# Side-chain swaps in an antibody Fv against a bacterial YcfA-like protein

The target, a bacterial YcfA-like protein: MWYYNFVTKRQKRLEKVRNNPKNVRFEELDQLLLEFGFKRRQPRSGSSHFIYIRGQLRLTIPMNRPHLREVYVKSVVKLLDEIENE

The starting Fv, with VH and VL each numbered sequentially: VH: QVQLQQSGPELVKPGASVKISCKASGYTDISPTANWVKQRPGQGLEWIGRIAALAGIINYSEKFKGKATLTADKSSSTAYMHLSSLTSVDSAVYFCARPHSGAIGGKVLAYWGQGTSVTVSS VL: DILLTQSPAILSVSPGERVSLSCRASQSVSAYLHWYQQRTNGSPRPLIKYATISVSGIPSRFSGSGSGTDFTLNINSVESEDIADYFCQQSYSKPRTFGAGTKLELK

Backbone model:
């Protein structure tokens, strides 16, 4: 079991996304980004992109259904790893 | 296999500066975050700082603020440490180290460079 | 800063002996305590992460125990290639700190 007592719920969610990046719904990644302290900005009129801001960090996530595109999920995971392992 | 290749040894005079490089090559489970560690001969290890270039986070040990400056070139997977105003206490081997990705591996320094010897001669 | 005190500083052993290396933290580091081996002229390598979890590829004779402030690295039958310095490192609080190490040597 790779989930130990000292691993937080946020860490467990990050690992779940890392291990299955092709099957991540927008709501799952959104929740994870909010838990990491990002604030979601309202999309521009007509845009399918959501903007997330944390200090000087800025992410643009293209909406896709039923699952987000894998390349964007993997890129977010790498960024969250740097934040998590402060 | 992941390798961290550091620049070669430096022999310098007091007051000089050096810039040490650490280039990562290899595979997928390495964090892009570079940590730097000092080891004086016959002594333990001192953490200097880390640079997380994707997130724009740089952390220094208080002892090394003003001594060390960390930078990175994301396109070449190379981290740098600049050491300024060198004196004899700065003579040491300097390592770069990087963790595994992920929650369990992320705080453990999994990959280490070969070390860079810096000798400050008077 | 969290101080890690390792004991003994030097441990002389014969091959086949069981040894225990101590690391004591000045305040709780929970399970965020890691063990490294450094052979002469080599770079450190991790052995045990998060107090008890073996790093992939490390011989099974190495094990770790403890949490909070008191931690132990065990080698259940020392081999000649185990001659090295051993360091503990905490990642609970900034700055990350290392113990001064235990030198393991042959009699």
């Amino acid at each position: 079991m790779w989930y130990y007592n000292f691993v937080t719920k946020r860490q467990k969610r990050l690992e779940k996304v890392r291990n299955n990046p092709k099957n991540v719904r927008f709501e799952e990644l959104d929740q994870l980004l909010l838990e990491f302290g990002f604030k979601r900005r309202q999309p521009r009129s007509g845009s399918s992109h959501f903007i997330y801001i944390r200090g000087q960090l800025r992410l643009t996530i293209p909406m896709n259904r039923p699952h987000l595109r894998e390349v964007y999920v993997k890129s977010v995971v790498k960024l969250l790893d740097e934040i998590e392992n402060e | 296999q992941v390798q961290l290749q550091q620049s070669g040894p430096e022999l310098v005079k007091p007051g000089a500066s050096v810039k040490i490089s650490c280039k990562a090559s290899g595979y997928t489970d390495i964090s892009p975050t570079a940590n730097w560690v000092k080891q004086r001969p016959g002594q333990g290890l001192e953490w200097i700082g880390r640079i997380a270039a994707l997130a724009g986070i740089i952390n220094y040990s208080e002892k090394f603020k003003g001594k060390a400056t960390l930078t990175a070139d994301k396109s070449s997977s190379t981290a740098y440490m600049h050491l300024s105003s060198l004196t004899s206490v700065d003579s040491a081997v300097y390592f770069c180290a990087r963790p595994h990705s992920g929650a369990i591996g992320g705080k453990v320094l999994a990959y280490w460079g070969q070390g860079t010897s810096v000798t400050v001669s008077s | 800063d969290i101080l890690l005190t390792q004991s003994p500083a030097i441990l002389s052993v014969s091959p086949g002996e069981r040894v225990s290396l101590s690391c004591r933290a000045s305040q709780s580091v929970s399970a965020y305590l890691h063990w490294y081996q450094q052979r002469t002229n080599g770079s450190p390598r991790p052995l045990i992460k998060y107090a008890t979890i073996s790093v992939s590829g490390i011989p099974s004779r190495f094990s770790g125990s403890g949490s909070g402030t008191d931690f132990t690295l065990n080698i259940n039958s020392v081999e000649s290639e185990d001659i090295a310095d051993y360091f503990c490192q905490q990642s609970y609080s900034k700055p990350r700190t290392f113990g001064a190490g235990t030198k393991l040597e042959l009699k």

All structures and binding outcomes here were predicted by computation, and none was measured.

## VH P99Q

VH P99, in CDR-H3, had no steady contact with the target. Swapping it for glutamine was predicted to be strongly beneficial, and this variant became the incumbent. Q99 hydrogen-bonded to the backbone of target N85, at the end of the C-terminal helix. VH G102 and K107 also engaged that residue, and VL K94 formed a salt bridge with target E86. Glutamine offers hydrogen-bond donors that proline lacks, and removing the ring may also have let the loop settle.

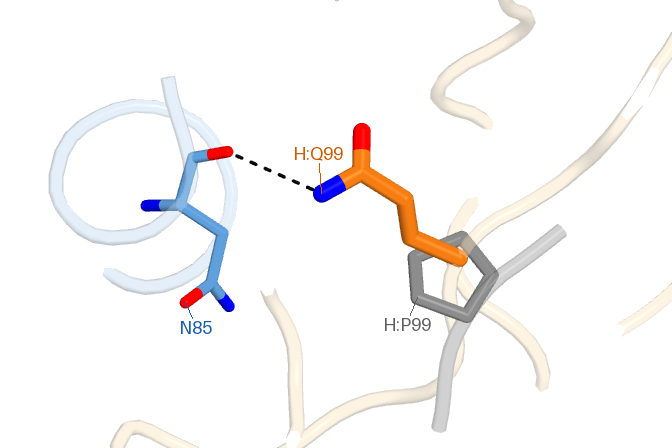
VH P99Q beside target N85, with the old side chain gray, the new one orange and target residues blue. Each close-up shows one of several predicted models, with close polar atoms joined by dashes; the text counts only contacts that most of the models share.

## VH P32N/L54K

VH P32 in CDR-H1 grazed target E82. VH L54 in CDR-H2 packed against target K78 and E82, and its backbone hydrogen-bonded to E82. Predicted binding was weaker after the double swap. Neither new residue held a contact, and VH A55 lost its backbone bond to E82. Lysine may have been a poor substitute for leucine's nonpolar surface, though the swaps were not separated.

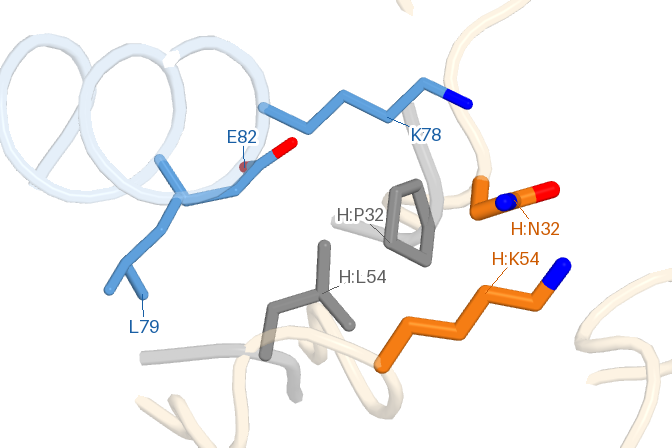
VH P32N/L54K with target K78, L79 and E82.

## VH G106I, VL A31I

VH G106 in CDR-H3 lightly touched target N85, while VL A31 in CDR-L1 rested against target F6. Two isoleucines were predicted to be strongly deleterious. I106 packed on N85, but I31 left F6, and the bonds from VH Q99 to the N85 backbone and from VH G102 to target D81 and N85 disappeared. Added bulk may have displaced CDR-H3.

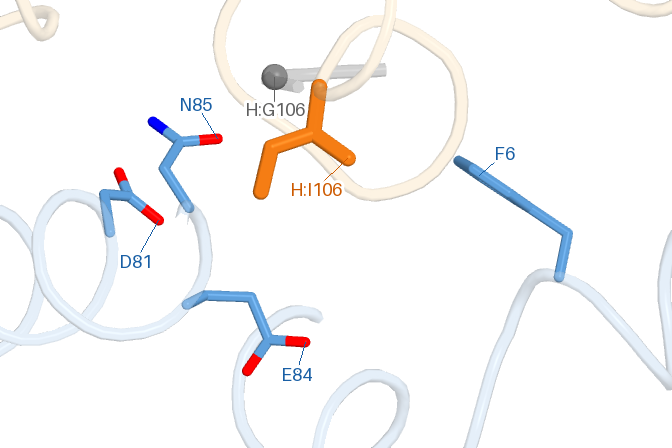
VH G106I with target F6, D81, E84 and N85.

## VH L54H

This variant changed only the leucine lying against target K78 and E82. Predicted binding was much weaker. H54 packed on and hydrogen-bonded to E82, and VH S31, T33 and R50 gained polar contacts with it too. However, the K78 contact and the VH A55 backbone bond were lost. The new polar contacts apparently could not replace the fit that leucine supported.

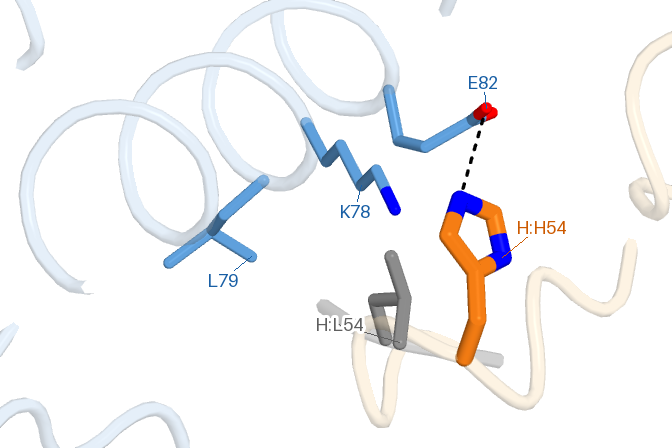
VH L54H with target K78, L79 and E82.

## VH P32N/K107R

VH P32 grazed target E82. VH K107, in CDR-H3, packed on target N85 and hydrogen-bonded to the backbones of E84 and E86. The pair of swaps was predicted to be beneficial and gave the new incumbent. N32 still only brushed E82, while R107 kept the E84 bond and N85 packing. VH R50 gained a bond to the N85 backbone, and VH N59 one to E86. Arginine suits the exposed carbonyls at a helix end, but either swap could have caused the gain.

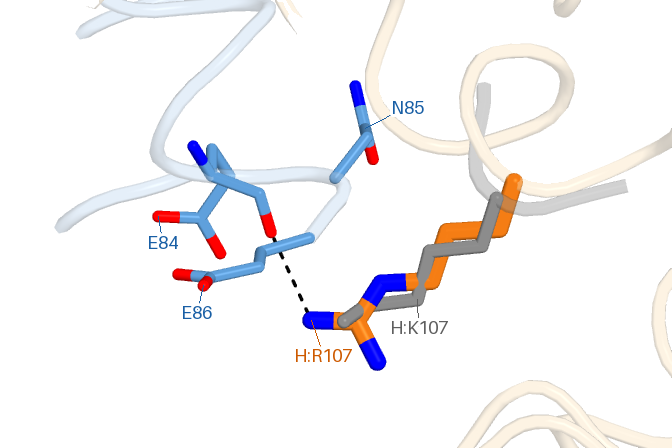
VH K107R with target E84, N85 and E86.

## VH N59K, VL I53W

VH N59 in CDR-H2 hydrogen-bonded to target E86, and VL I53 in CDR-L2 packed against target Y4. This variant had weaker predicted binding than the incumbent. K59 found no lasting partner despite the nearby negative charge, and W53 lay against target W2 instead of Y4. Both replacements may have been too large for the original contacts.

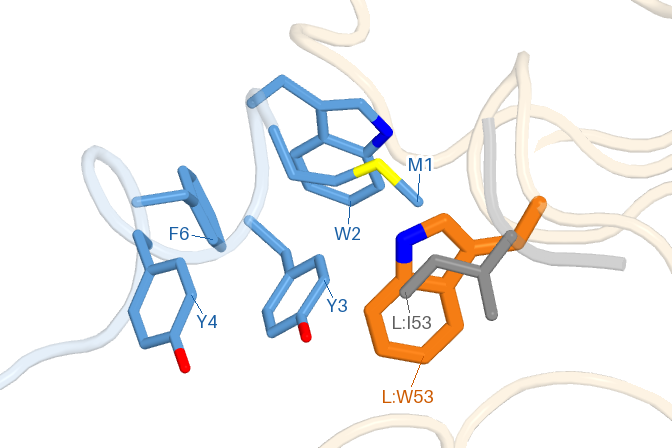
VL I53W with target M1, W2, Y3, Y4 and F6.

## VL I53E

Here the isoleucine against target Y4 was changed alone, to glutamate. The swap was predicted to be highly deleterious. E53 lost Y4 and only skimmed target M1. A carboxylate is costly to strip of water, which probably made it a poor partner for this aromatic stretch.

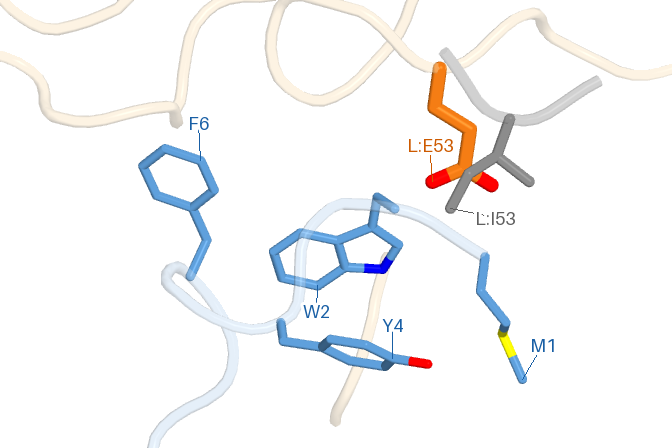
VL I53E with target M1, W2, Y4 and F6.

## VL A31L/Y32F

Both CDR-L1 residues packed on target F6, and VL Y32 also hydrogen-bonded to target Q11. With leucine and phenylalanine in their places, predicted binding was far weaker. L31 still reached F6, but F32 made no steady contact, and VH I104 also lost F6. The missing hydroxyl, crowding by leucine, or both may have disturbed the packing around that ring.

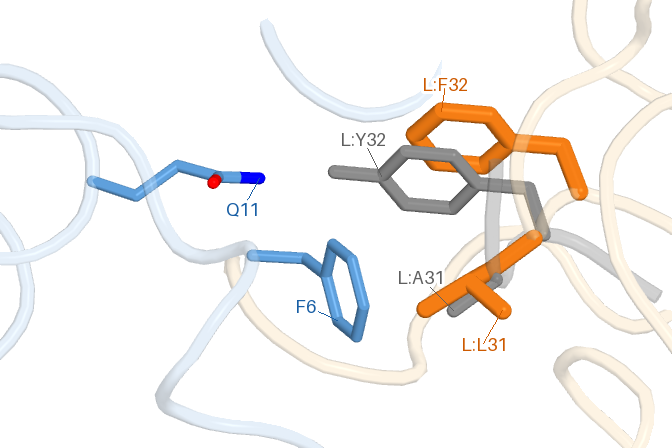
VL A31L/Y32F with target F6 and Q11.

## VH G106Y

The glycine at VH 106 made only a glancing contact with target N85. Tyrosine there was predicted to be strongly deleterious. Y106 gained no stable contact, while the bonds from VH R50 to target N85, VH N59 to E86 and VH G102 to D81 vanished. Together with the isoleucine variant, this suggested that the loop needed glycine's small size or backbone freedom.

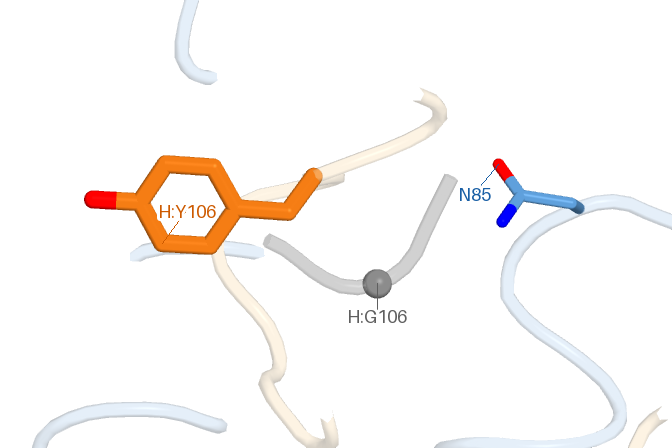
VH G106Y beside target N85.

## VH I57Y, VL R96K

VH I57 in CDR-H2 packed on target E86, and VL R96 in CDR-L3 hydrogen-bonded to the backbone of target N85. Much weaker binding was predicted for this pair. Y57 bonded to target R54 instead, and K96 merely brushed E86. Lysine preserved the charge but perhaps lacked arginine's reach, although either swap could have loosened the hold on the target's C-terminus.

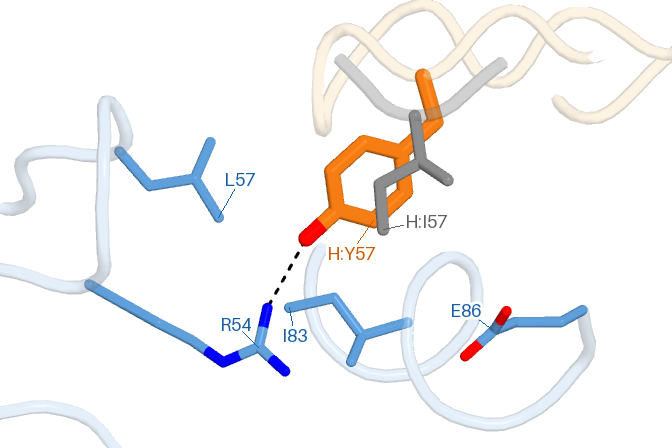
VH I57Y with target R54, L57, I83 and E86.

## VH R50M

VH R50 in CDR-H2 hydrogen-bonded to the backbones of target E82 and N85 and packed on E86. Methionine was predicted to be about neutral, so the incumbent stayed. M50 kept only the packing, VH N59 lost its E86 bond, and VH I57 gained contact with target I83. A long, flexible side chain seemed sufficient here, with gains elsewhere perhaps offsetting the lost bonds.

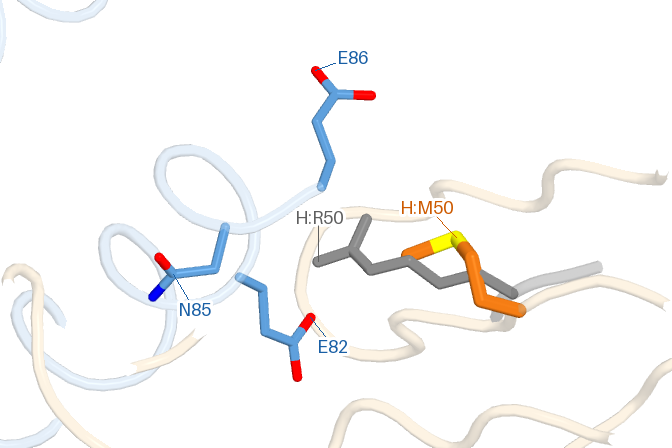
VH R50M with target E82, N85 and E86.

## VH L54E, VL Y32A

In the incumbent, VH L54 lay against target K78, L79 and E82, while VL Y32 engaged target F6 and Q11. Swapping both made predicted binding much weaker. Neither replacement kept a contact, and the binding pose shifted. Glutamate may have been repelled by E82, and alanine had no ring to offer F6, but their separate costs were unknown.

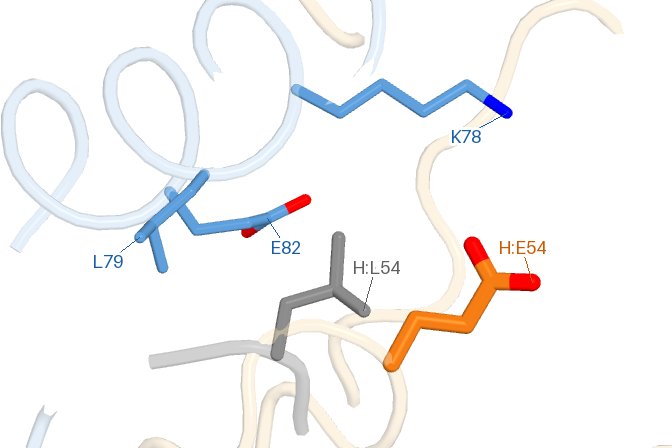
VH L54E with target K78, L79 and E82.

## VH S101N/A103L

In CDR-H3, VH S101 grazed target R18 and D81. VH A103 packed on target V7 and E15, with its backbone hydrogen-bonded to E15. The combination was predicted to be deleterious. N101 only brushed D81, and L103 added packing on target Q11 but lost the backbone bond. A larger side chain may have held the loop away from the helix bearing E15.

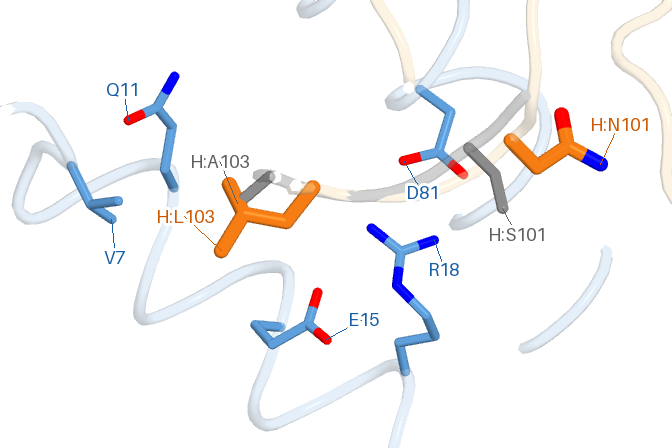
VH S101N/A103L with target V7, Q11, E15, R18 and D81.

## VH G105H, VL I53Q

VH G105 in CDR-H3 had no steady target contact, whereas VL I53 packed on target Y4. Predicted binding came out weaker. H105 found no partner, and Q53 left Y4, only skimming F6. This again suggested that isoleucine suited Y4, though losing a loop glycine may also have mattered.

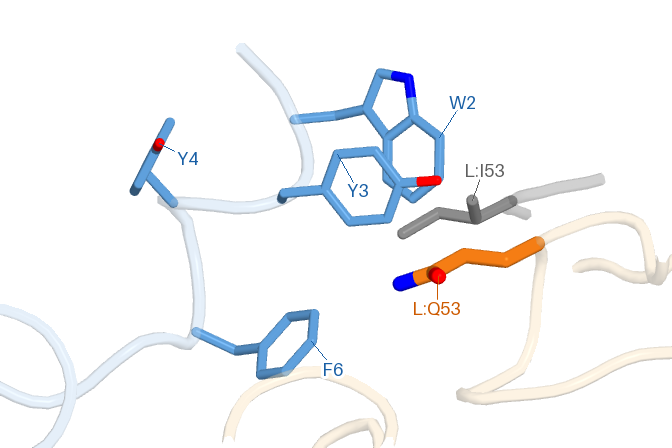
VL I53Q with target W2, Y3, Y4 and F6.

## VH T33I, VL R96Y

VH T33 in CDR-H1 lightly touched target E82, and VL R96 bonded to the target N85 backbone. These swaps were predicted to be highly deleterious. I33 packed on E82, but Y96 only grazed N85, and VH Q99 lost its own bond to that residue. Disruption around the helix end probably outweighed the added packing.

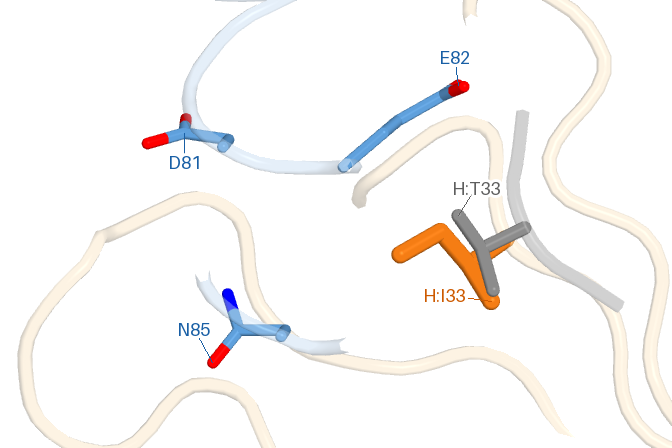
VH T33I with target D81, E82 and N85.

## VH N59F, VL Y50N

VH N59 hydrogen-bonded to target E86, and VL Y50 in CDR-L2 packed against target F6. The variant's predicted binding was far weaker. Neither new residue held a contact. Phenylalanine could not donate a hydrogen bond, and asparagine offered little surface to F6. Since the N59 bond had also vanished in the neutral R50M variant, its loss alone seemed an unlikely explanation.

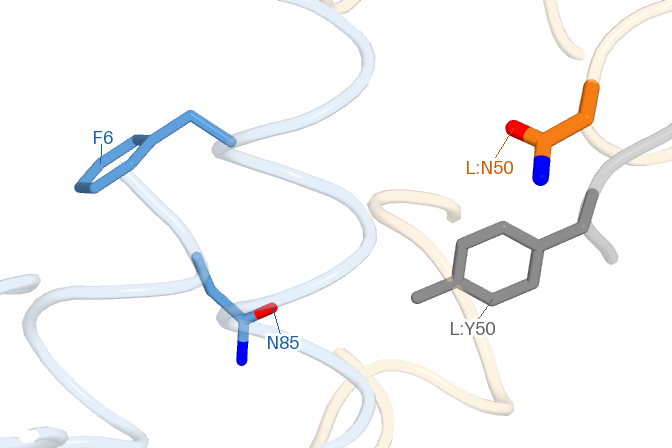
VL Y50N with target F6 and N85.

## VH R50Y/A103R

VH R50 engaged target E82, N85 and E86, while VH A103 sat against target V7 and E15. Swapping both was predicted to be strongly deleterious. Y50 retained only the E86 packing, as methionine had. R103 packed on E15 without forming a salt bridge, and lost V7 and the backbone bond. Bulk at 103 was again a plausible cause, though the rigid ring at 50 may have contributed.

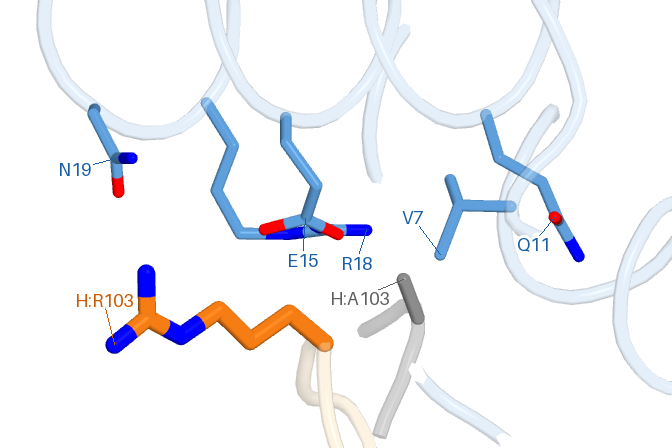
VH A103R with target V7, Q11, E15, R18 and N19.

## VH T33I/Q99T

VH T33 grazed target E82, and VH Q99 hydrogen-bonded to the target N85 backbone. Predicted binding was much weaker with this pair. I33 again packed on E82, while T99 made no steady contact, probably being too short to reach N85. T33I was never tried alone, so its share of the loss remained uncertain.

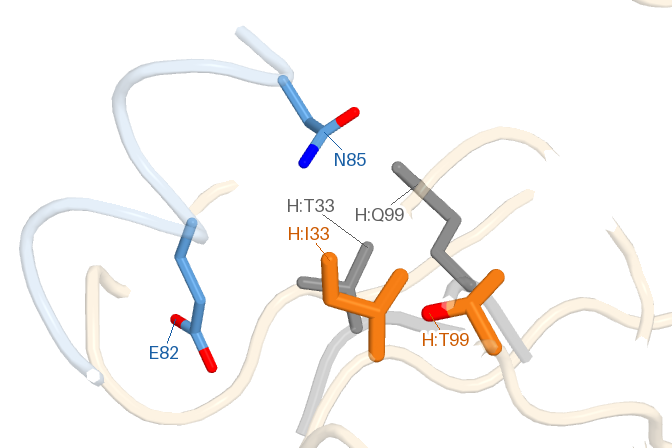
VH T33I/Q99T with target E82 and N85.

## The resulting design

The best design carried VH P32N/P99Q/K107R. Its predicted binding was much stronger than that of the starting Fv, and its interface was modelled with confidence.

Its sequence: VH: QVQLQQSGPELVKPGASVKISCKASGYTDISNTANWVKQRPGQGLEWIGRIAALAGIINYSEKFKGKATLTADKSSSTAYMHLSSLTSVDSAVYFCARQHSGAIGGRVLAYWGQGTSVTVSS VL: DILLTQSPAILSVSPGERVSLSCRASQSVSAYLHWYQQRTNGSPRPLIKYATISVSGIPSRFSGSGSGTDFTLNINSVESEDIADYFCQQSYSKPRTFGAGTKLELK

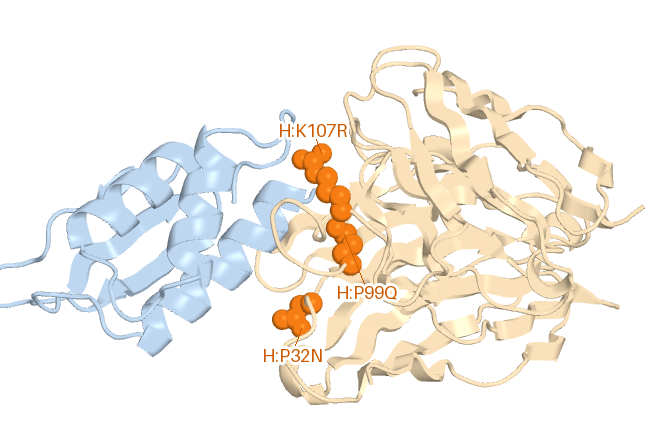
The whole final complex, with the target pale blue, the binder pale orange and side chains that differ from the start as orange spheres.

## What this target wants from a binder

At the target's C-terminal helix, the predictions favored long hydrogen-bond donors that reached the backbone of E84 and N85: VH Q99, VH R107 and VL R96. Glutamine at VH 99 had the clearest support, because its large gain came from a single swap. Along the same helix they favored leucine at VH 54, against target K78, L79 and E82. Target E86 was flanked by VH I57, VH N59 and VL K94, while VH 50 accepted either arginine or methionine.

Near the target's N-terminus, the predictions favored nonpolar and aromatic packing. VL I53 and VH I104 met target Y4, and VL A31, Y32 and Y50 joined I104 around target F6. In CDR-H3 they favored glycine at VH 106 and, less certainly, alanine at VH 103, whose backbone bonded to target E15.

They disfavored polar or charged replacements at VH 54 and VL 53, and bulk at VH 106. Paired swaps also cautioned against enlarging VL 31 or VH 103 and against replacing the VL tyrosines or R96. Adding a contact or a complementary charge did not strengthen predicted binding when the existing fit was lost.